These notes follow a small three-helix protein, a minibinder, as it was changed step by step against TsaB from a Trueperaceae bacterium, a subunit of the enzyme complex that makes the threonylcarbamoyl modification on tRNA. Every structure and every outcome below was computed, not measured, so the effects on binding could look different at the bench.

The target sequence: MTSDPSPWYLGLDTATPWLALALWSPAGADGATDVVHRHAIDLGRDLAGALMGELDAFVRAHDVAPEALRAIGVGVGPGSFTGIRIGIAAALGLGRGLGVAVAGAGTLEALALAGLDDGEVGWSAIDARRGAVYAGRFRRIGDDIDVLEEGRRRPRAEVPPGARLVEGIAPDAFHAARAARAGAPLLPRYG

The starting binder: MKLKSKQLLEFRFYVKMAEAGSDDEKIRKLAEKLYKIGKENGFSSEEIEEARRKAEAELKKFE

Folding the sequences together gives this model.
Amino acid sequence: MTSDPSPWYLGLDTATPWLALALWSPAGADGATDVVHRHAIDLGRDLAGALMGELDAFVRAHDVAPEALRAIGVGVGPGSFTGIRIGIAAALGLGRGLGVAVAGAGTLEALALAGLDDGEVGWSAIDARRGAVYAGRFRRIGDDIDVLEEGRRRPRAEVPPGARLVEGIAPDAFHAARAARAGAPLLPRYG
Amino acid sequence: MKLKSKQLLEFRFYVKMAEAGSDDEKIRKLAEKLYKIGKENGFSSEEIEEARRKAEAELKKFE
Repeated sequence: MTSDPSPWYLGLDTATPWLALALWSPAGADGATDVVHRHAIDLGRDLAGALMGELDAFVRAHDVAPEALRAIGVGVGPGSFTGIRIGIAAALGLGRGLGVAVAGAGTLEALALAGLDDGEVGWSAIDARRGAVYAGRFRRIGDDIDVLEEGRRRPRAEVPPGARLVEGIAPDAFHAARAARAGAPLLPRYG
Repeated sequence: MKLKSKQLLEFRFYVKMAEAGSDDEKIRKLAEKLYKIGKENGFSSEEIEEARRKAEAELKKFE
């Protein structure tokens, strides 16, 4: 008797100028190790044109069969309105094609996961133009992110000077992959 | 990633419709381009239109 193939979860986040991707196979009861692959690339305004190719290359580079994907997680923002819509659409289209569910994950939390050390408290921010940011305050515990202050659009000056601040890096799409396994609801946070 | 060609057509509709939003001119240009791709891959006009409608209906839920 063959055992079921290892499950994989795909995460993507396009709410920032980055295309952020993650593939995750959690440790199983059979002793299989936890595997996480990450990829991020700054695509700017060519996101829609490049997304399928980058996603295909990423999945192939790690030898993940599309049929092994159990669910997809997608960053829901806040951030770029067009970027968020493209990411959700890609996740829905891929999920429909593969017959798997799509979950939502907060983009500021994905930034916190990328930039905060274990146990650290800090702010995550995404430029919202015209002197504003989307910003919230978080605590990292292992791979979990606790929300201390909800993300919202606010003047940049409201982020305390000298505070620990995560900004200007790619979100960690592993946060979306974890949301996929958890079955989190897909609820956009355009901002 | 190896999607079947119908699944790939559907994926392209999802992504491109999200990019076009409510812009009628972008939607028209998208339809022309995706119909050509669908025809090149052997899909009937009915199959191409079904893929378009499916993507449109699902994306509407997230507007």

The binder laid its first and third helices against a largely nonpolar surface built from target helices. On helix 1, the binder's L8, F11, Y14 and V15 faced the target's M52, A48, A89, A90, L92, G93 and L94, while A18 and E19 sat further along, near R85, A48 and I86. At the binder's N-terminus, M1 packed among D56, V59, P66 and L94 of the target, and its backbone hydrogen-bonded to D56. On helix 3, E58 formed a salt bridge with the target's R96, and F62 packed on L92, L186 and P188. Helix 2 made no listed contact. Each step below was made on the best design so far, called the baseline.

The first step was A18->I/E19->G/E58->R. What was modeled here appeared to impair binding to the target, so the baseline stayed as it was. Before the change, A18 packed on the target's R85, E19 on A48 and I86, and E58 paired with R96. Afterwards the model could not place the binder reliably, so there were no new contacts to read. One plausible inference is that R58 put a positive charge where a negative one had been answering R96, but three changes came together and none can be singled out.

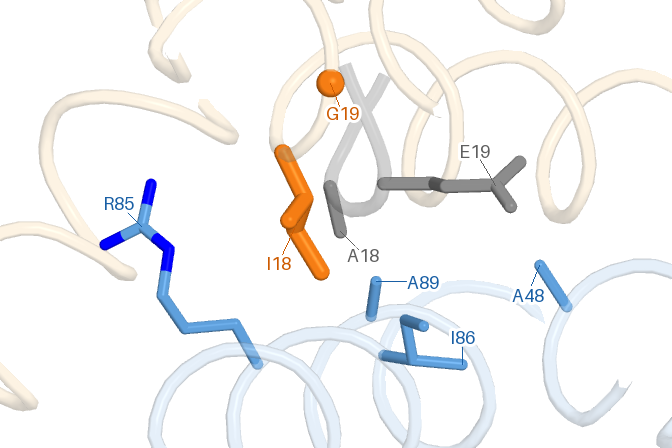
Close-up of A18->I and E19->G beside target residues A48, R85, I86 and A89, with the old side chains in gray, the new ones in orange and the target in blue. Only one of the repeated predictions is pictured each time, with dashes for its possible hydrogen bonds; the description keeps to bonds found in a majority of the models.

Next came F11->Y alone. Predicted affinity for this variant went down, and the baseline was kept. F11 sat mid-helix, its ring against the target's M52, A90, G93 and L94. Tyrosine keeps the ring and adds a polar hydroxyl. The model gave no trustworthy placement for Y11, so the contacts left the cause open.

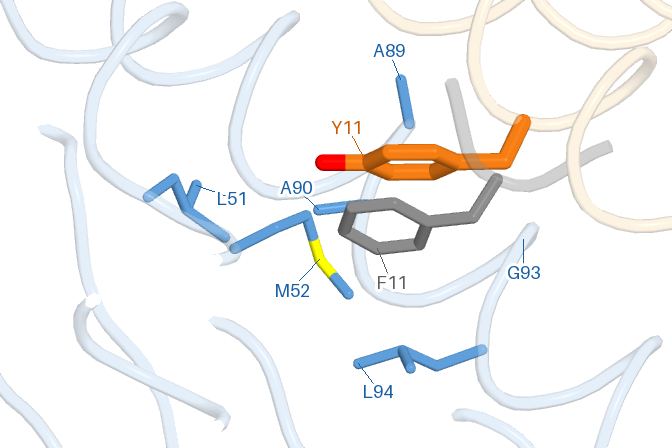
Close-up of F11->Y with target residues L51, M52, A89, A90, G93 and L94.

The third step was E19->M/E63->Q. Once these were introduced, the predicted interaction between binder and target weakened, and neither was carried forward. E19 had packed on the target's A48 and I86, while E63, at the C-terminal end, only grazed R85. A longer nonpolar side chain might seem natural beside alanine and isoleucine, yet the prediction lost its firm placement, and the contacts don't say which change was responsible.

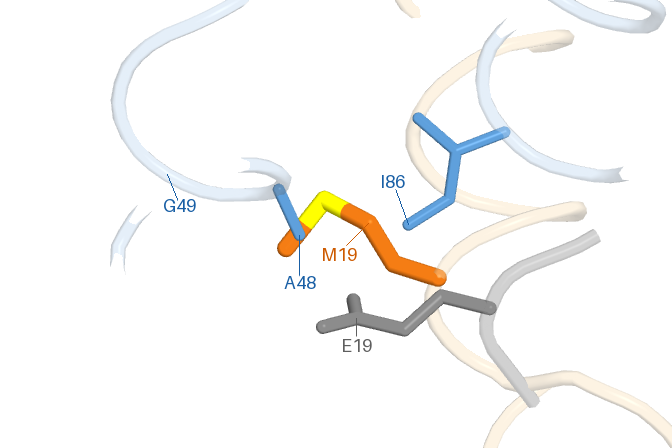
Close-up of E19->M with target residues A48, G49 and I86.

K16->H/K54->R followed. What was modeled in this case appeared to enhance binding to the target, and the pair became the new baseline. On helix 1, K16 had only brushed the target's A48 and G49; H16 packed on A48. On helix 3, K54 had been a light neighbor of R96; R54 packed on it, despite the like charge. M1 also gained packing on L55. The likely inference is that the added contact outweighed the repulsion, though the two changes were never separated.

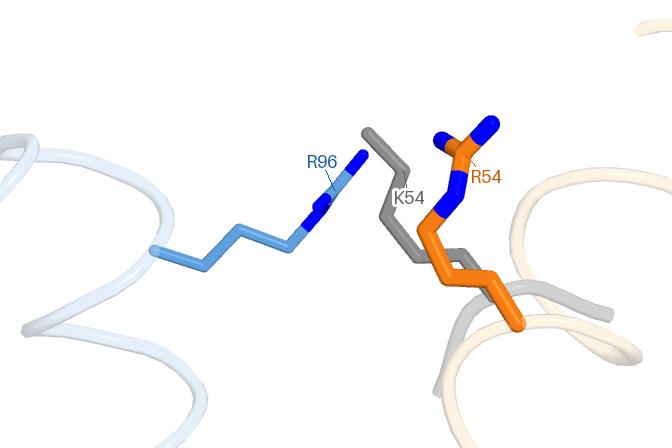
Close-up of K54->R with target residue R96.

In the new baseline, E19 lay near the target's D46, a like charge, while still packing on A48 and I86. The change tried was E19->Q, which removes that charge. Predicted affinity went down, and the baseline was retained. Q19 kept the packing on A48 and I86, and Y14 even gained a hydrogen bond to R96, but M1 lost its packing on L55. Relieving an apparent repulsion did not pay here, and the local contacts don't explain why.

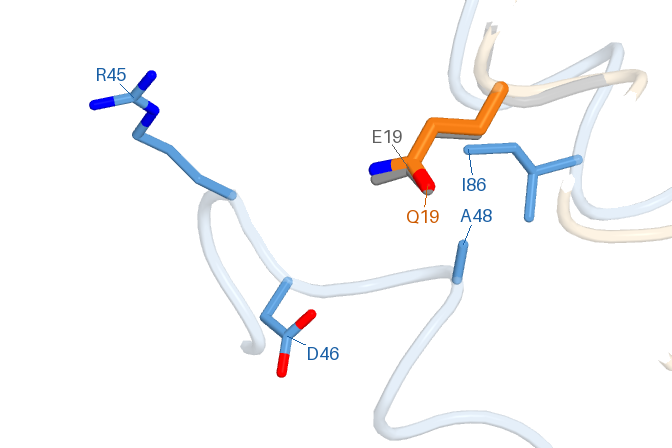
Close-up of E19->Q with target residues R45, D46, A48 and I86.

Then came E10->S/E58->Y/F62->I. With these in place, the predicted interaction weakened greatly, and the baseline stood. E10, on helix 1, had been forming a salt bridge with the target's R96. E58 touched L92 only lightly. F62 packed on I88, L92, L186 and P188, and its backbone hydrogen-bonded to Y190. No dependable placement survived. Serine cannot supply the charge that E10 offered R96, and isoleucine lacks an aromatic ring; either loss could have contributed.

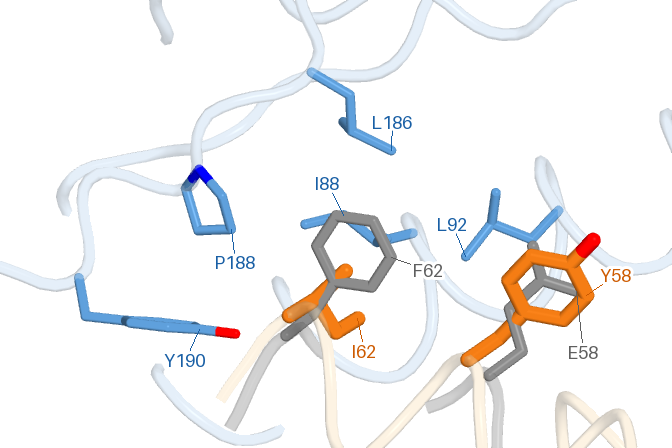
Close-up of F62->I and E58->Y with target residues I88, L92, L186, P188 and Y190.

The next step was Y14->F/E19->L/E63->H. What was modeled appeared to impair binding severely, and nothing was carried forward. Y14 had packed on the target's A89, L92 and G93, E19 on A48 and I86, and E63 had lightly touched R85 and Y190. The first change removes only a hydroxyl, and the second trades a charge for a nonpolar side chain. With the placement lost, the damage could not be assigned to any one of them.

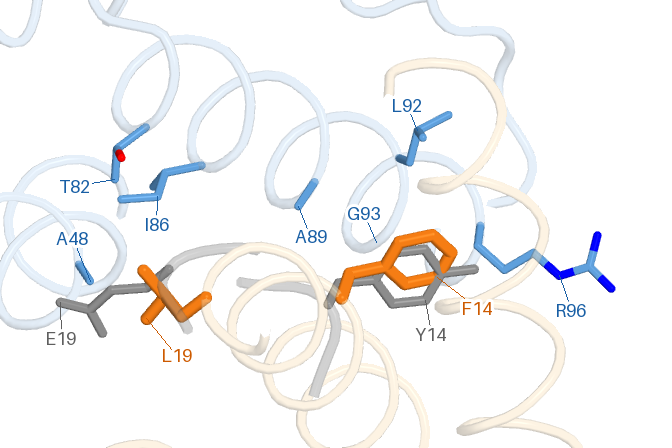
Close-up of Y14->F and E19->L with target residues A48, T82, I86, A89, L92, G93 and R96.

V15->E/E63->V was tried next. Predicted affinity dropped a long way, so the baseline was unchanged. V15 sat on helix 1 against two target alanines, A48 and A90. A glutamate there brings a charge to a small, nonpolar spot, which is the likelier source of trouble, since E63 had made only glancing contacts. That remains an inference: the two changes came together, and the model offered no reliable placement.

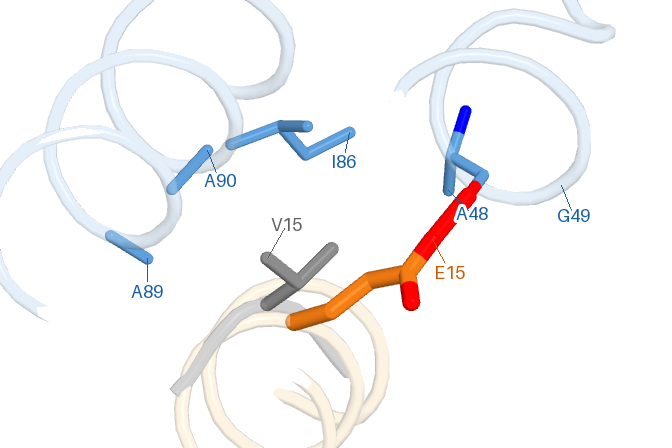
Close-up of V15->E with target residues A48, G49, I86, A89 and A90.

After that came L8->W/F62->M/E63->P. Once they were introduced, the predicted interaction weakened, and the baseline was kept. This time the contacts could be read. W8 packed on the target's M52, which L8 had barely reached, and P63 still grazed R85 and Y190. M62 kept I88 and L92 and picked up R85, but lost L186, P188 and the backbone hydrogen bond to Y190. M1, F11 and A18 each gave up a contact as well. The flexible, nonaromatic methionine may have suited the L186 and P188 end poorly.

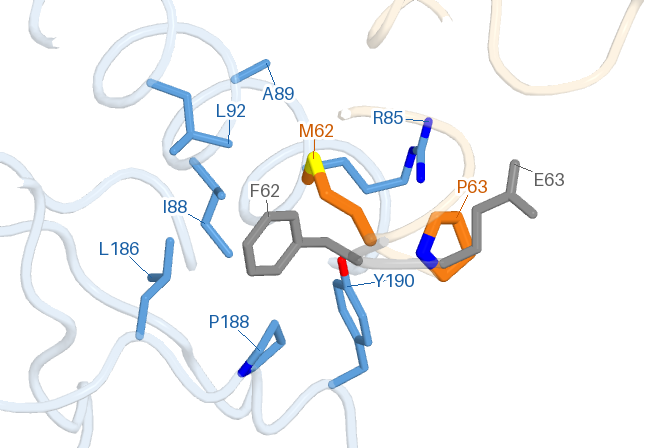
Close-up of F62->M and E63->P with target residues R85, I88, A89, L92, L186, P188 and Y190.

The following step, K2->M/Q7->Y, appeared in the model to impair binding, and the baseline remained. K2 had lightly touched the target's P66 and E67; M2 held no lasting contact. Q7's side chain had hydrogen-bonded to the backbone of G97; Y7 packed on G97 without that bond. The whole binder shifted, and M1 lost L55, L94 and its backbone hydrogen bond to D56. Losing the polar match at G97 may have mattered, but the shift blurs the comparison.

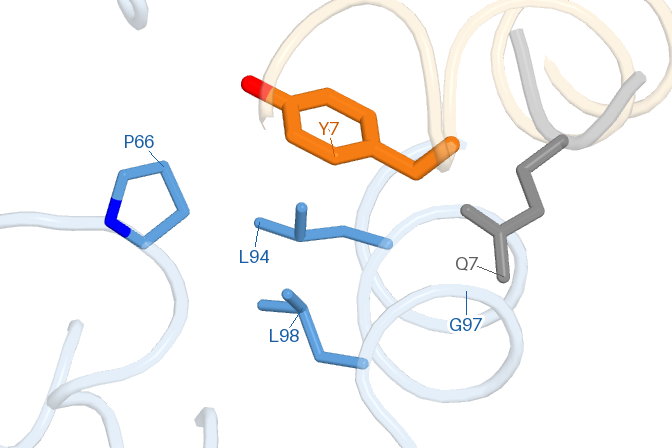
Close-up of Q7->Y with target residues P66, L94, G97 and L98.

L3->V/F11->A/H16->S came next. Predicted affinity went down, and the baseline held. V3 lost the target's L94 and L98, S16 lost A48, and A11 kept M52, G93 and L94 but not A90. M1 again lost L55, L94 and the bond to D56. Q7, R12 and V15 gained some packing elsewhere. All three replacements were smaller, so less buried nonpolar surface is a fair inference for the set.

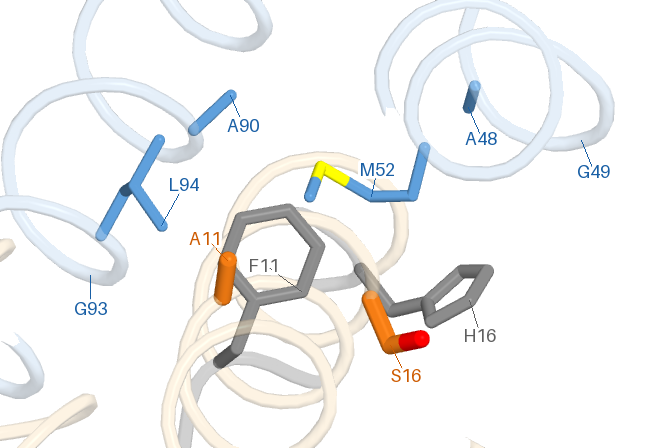
Close-up of F11->A and H16->S with target residues A48, G49, M52, A90, G93 and L94.

M1->L/F11->Y/R54->Q was then tried. With these changes, the predicted interaction strengthened, and all three joined the baseline. L1 kept L55, V59, L94 and the backbone hydrogen bond to D56, while giving up M52 and P66. Y11 made the same contacts as F11 had. Q54 still packed on R96, now without a like charge facing it, and that relief may have helped. F11->Y had fared worse alone on an earlier baseline, so its share here is unclear.

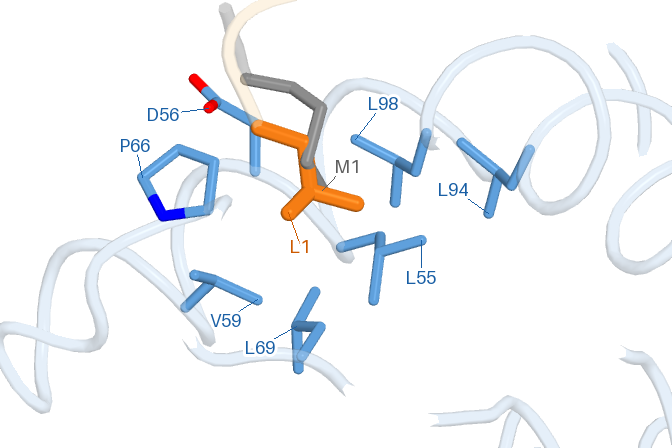
Close-up of M1->L with target residues L55, D56, V59, P66, L69, L94 and L98.

F62->Y followed as a single change. What was modeled appeared to enhance binding, and Y62 entered the baseline. It kept the packing on the target's L92, L186 and P188 and the backbone hydrogen bond to Y190. The aromatic ring was preserved; what the added hydroxyl contributed, the contacts don't show.

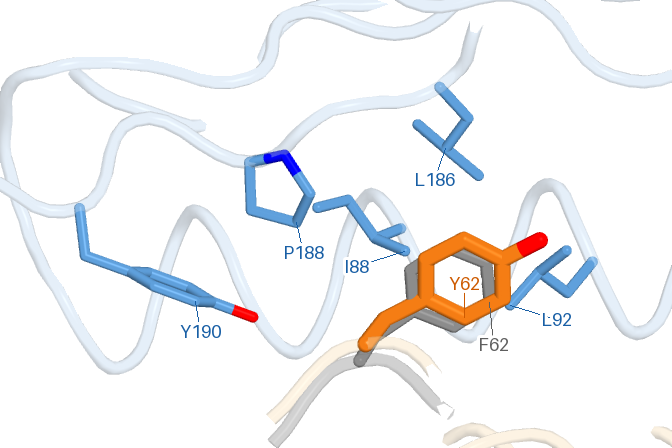
Close-up of F62->Y with target residues I88, L92, L186, P188 and Y190.

Y11->G/A18->D was the next step. Predicted affinity fell sharply, and the baseline stayed. Y11 had packed on the target's M52, A90, G93 and L94, and A18 had packed on R85 while its backbone hydrogen-bonded there. Glycine leaves no side chain to fill the first site, a likely loss, though no reliable placement emerged and D18 may have contributed too.

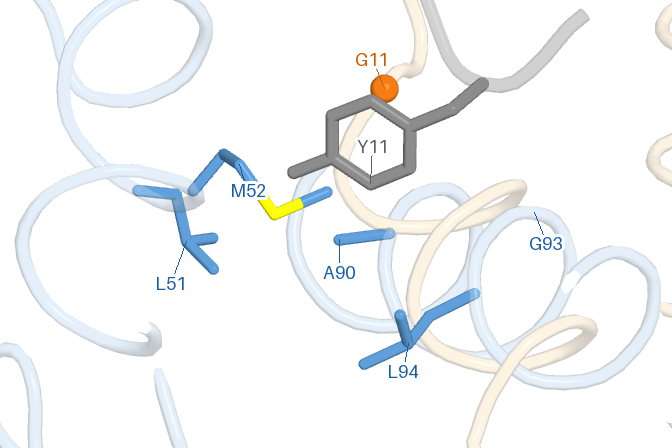
Close-up of Y11->G, laid onto the earlier design's pose, with target residues L51, M52, A90, G93 and L94.

L30->Y/E49->L changed helix 2 and helix 3 away from the interface. Once introduced, they strengthened the predicted interaction, and both were adopted. Neither position touched the target before or after. Any benefit would have to be indirect, perhaps through the binder's own fold, and the contacts cannot confirm that.

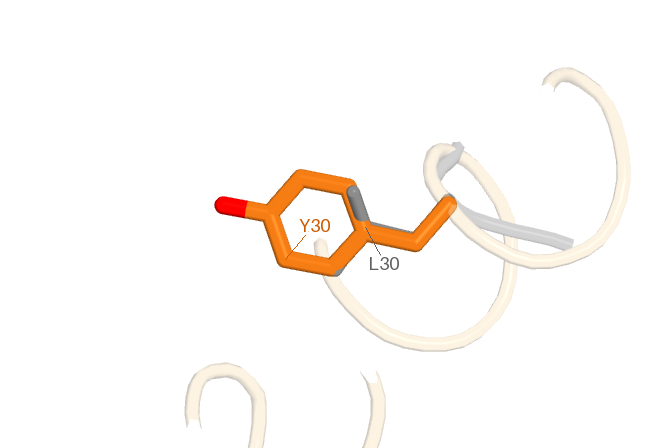
Close-up of L30->Y, with no target residue near enough to be drawn.

That baseline was the overall best, predicted to bind far better than the starting design. It carried M1->L, F11->Y, K16->H, L30->Y, E49->L, K54->Q and F62->Y, and its interface was predicted with confidence.

The final binder: LKLKSKQLLEYRFYVHMAEAGSDDEKIRKYAEKLYKIGKENGFSSEEILEARRQAEAELKKYE

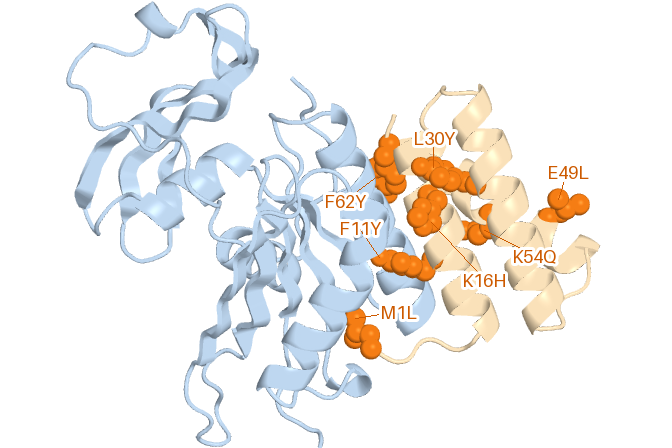
The whole final complex, with the target in pale blue, the binder in pale orange and the side chains that differ from the start as orange spheres.

Taken together, the predictions favor a binder that covers this target's nonpolar helical surface and meets its few polar points precisely. Position 11 wants an aromatic ring against M52, A90, G93 and L94: alanine and glycine both came in losing sets, while the choice between phenylalanine and tyrosine depended on the background. Position 62 also favors a ring, with tyrosine ahead of phenylalanine in the one direct comparison; isoleucine and methionine fared worse, but in company. At position 15, a small nonpolar side chain suits A48 and A90, and a charge is best avoided, with the caveat that glutamate was tried alongside another change.

Around R96, the modeled contacts favor a negative charge at position 10 and an uncharged glutamine at position 54, though neither was isolated. Q7 is worth keeping for its side-chain hydrogen bond to the backbone of G97, and a nonpolar residue at position 1 for its packing beside D56. E19 is best left alone: glycine, methionine, glutamine and leucine all did worse, and glutamine did so as a single change, even though the contacts never explained why.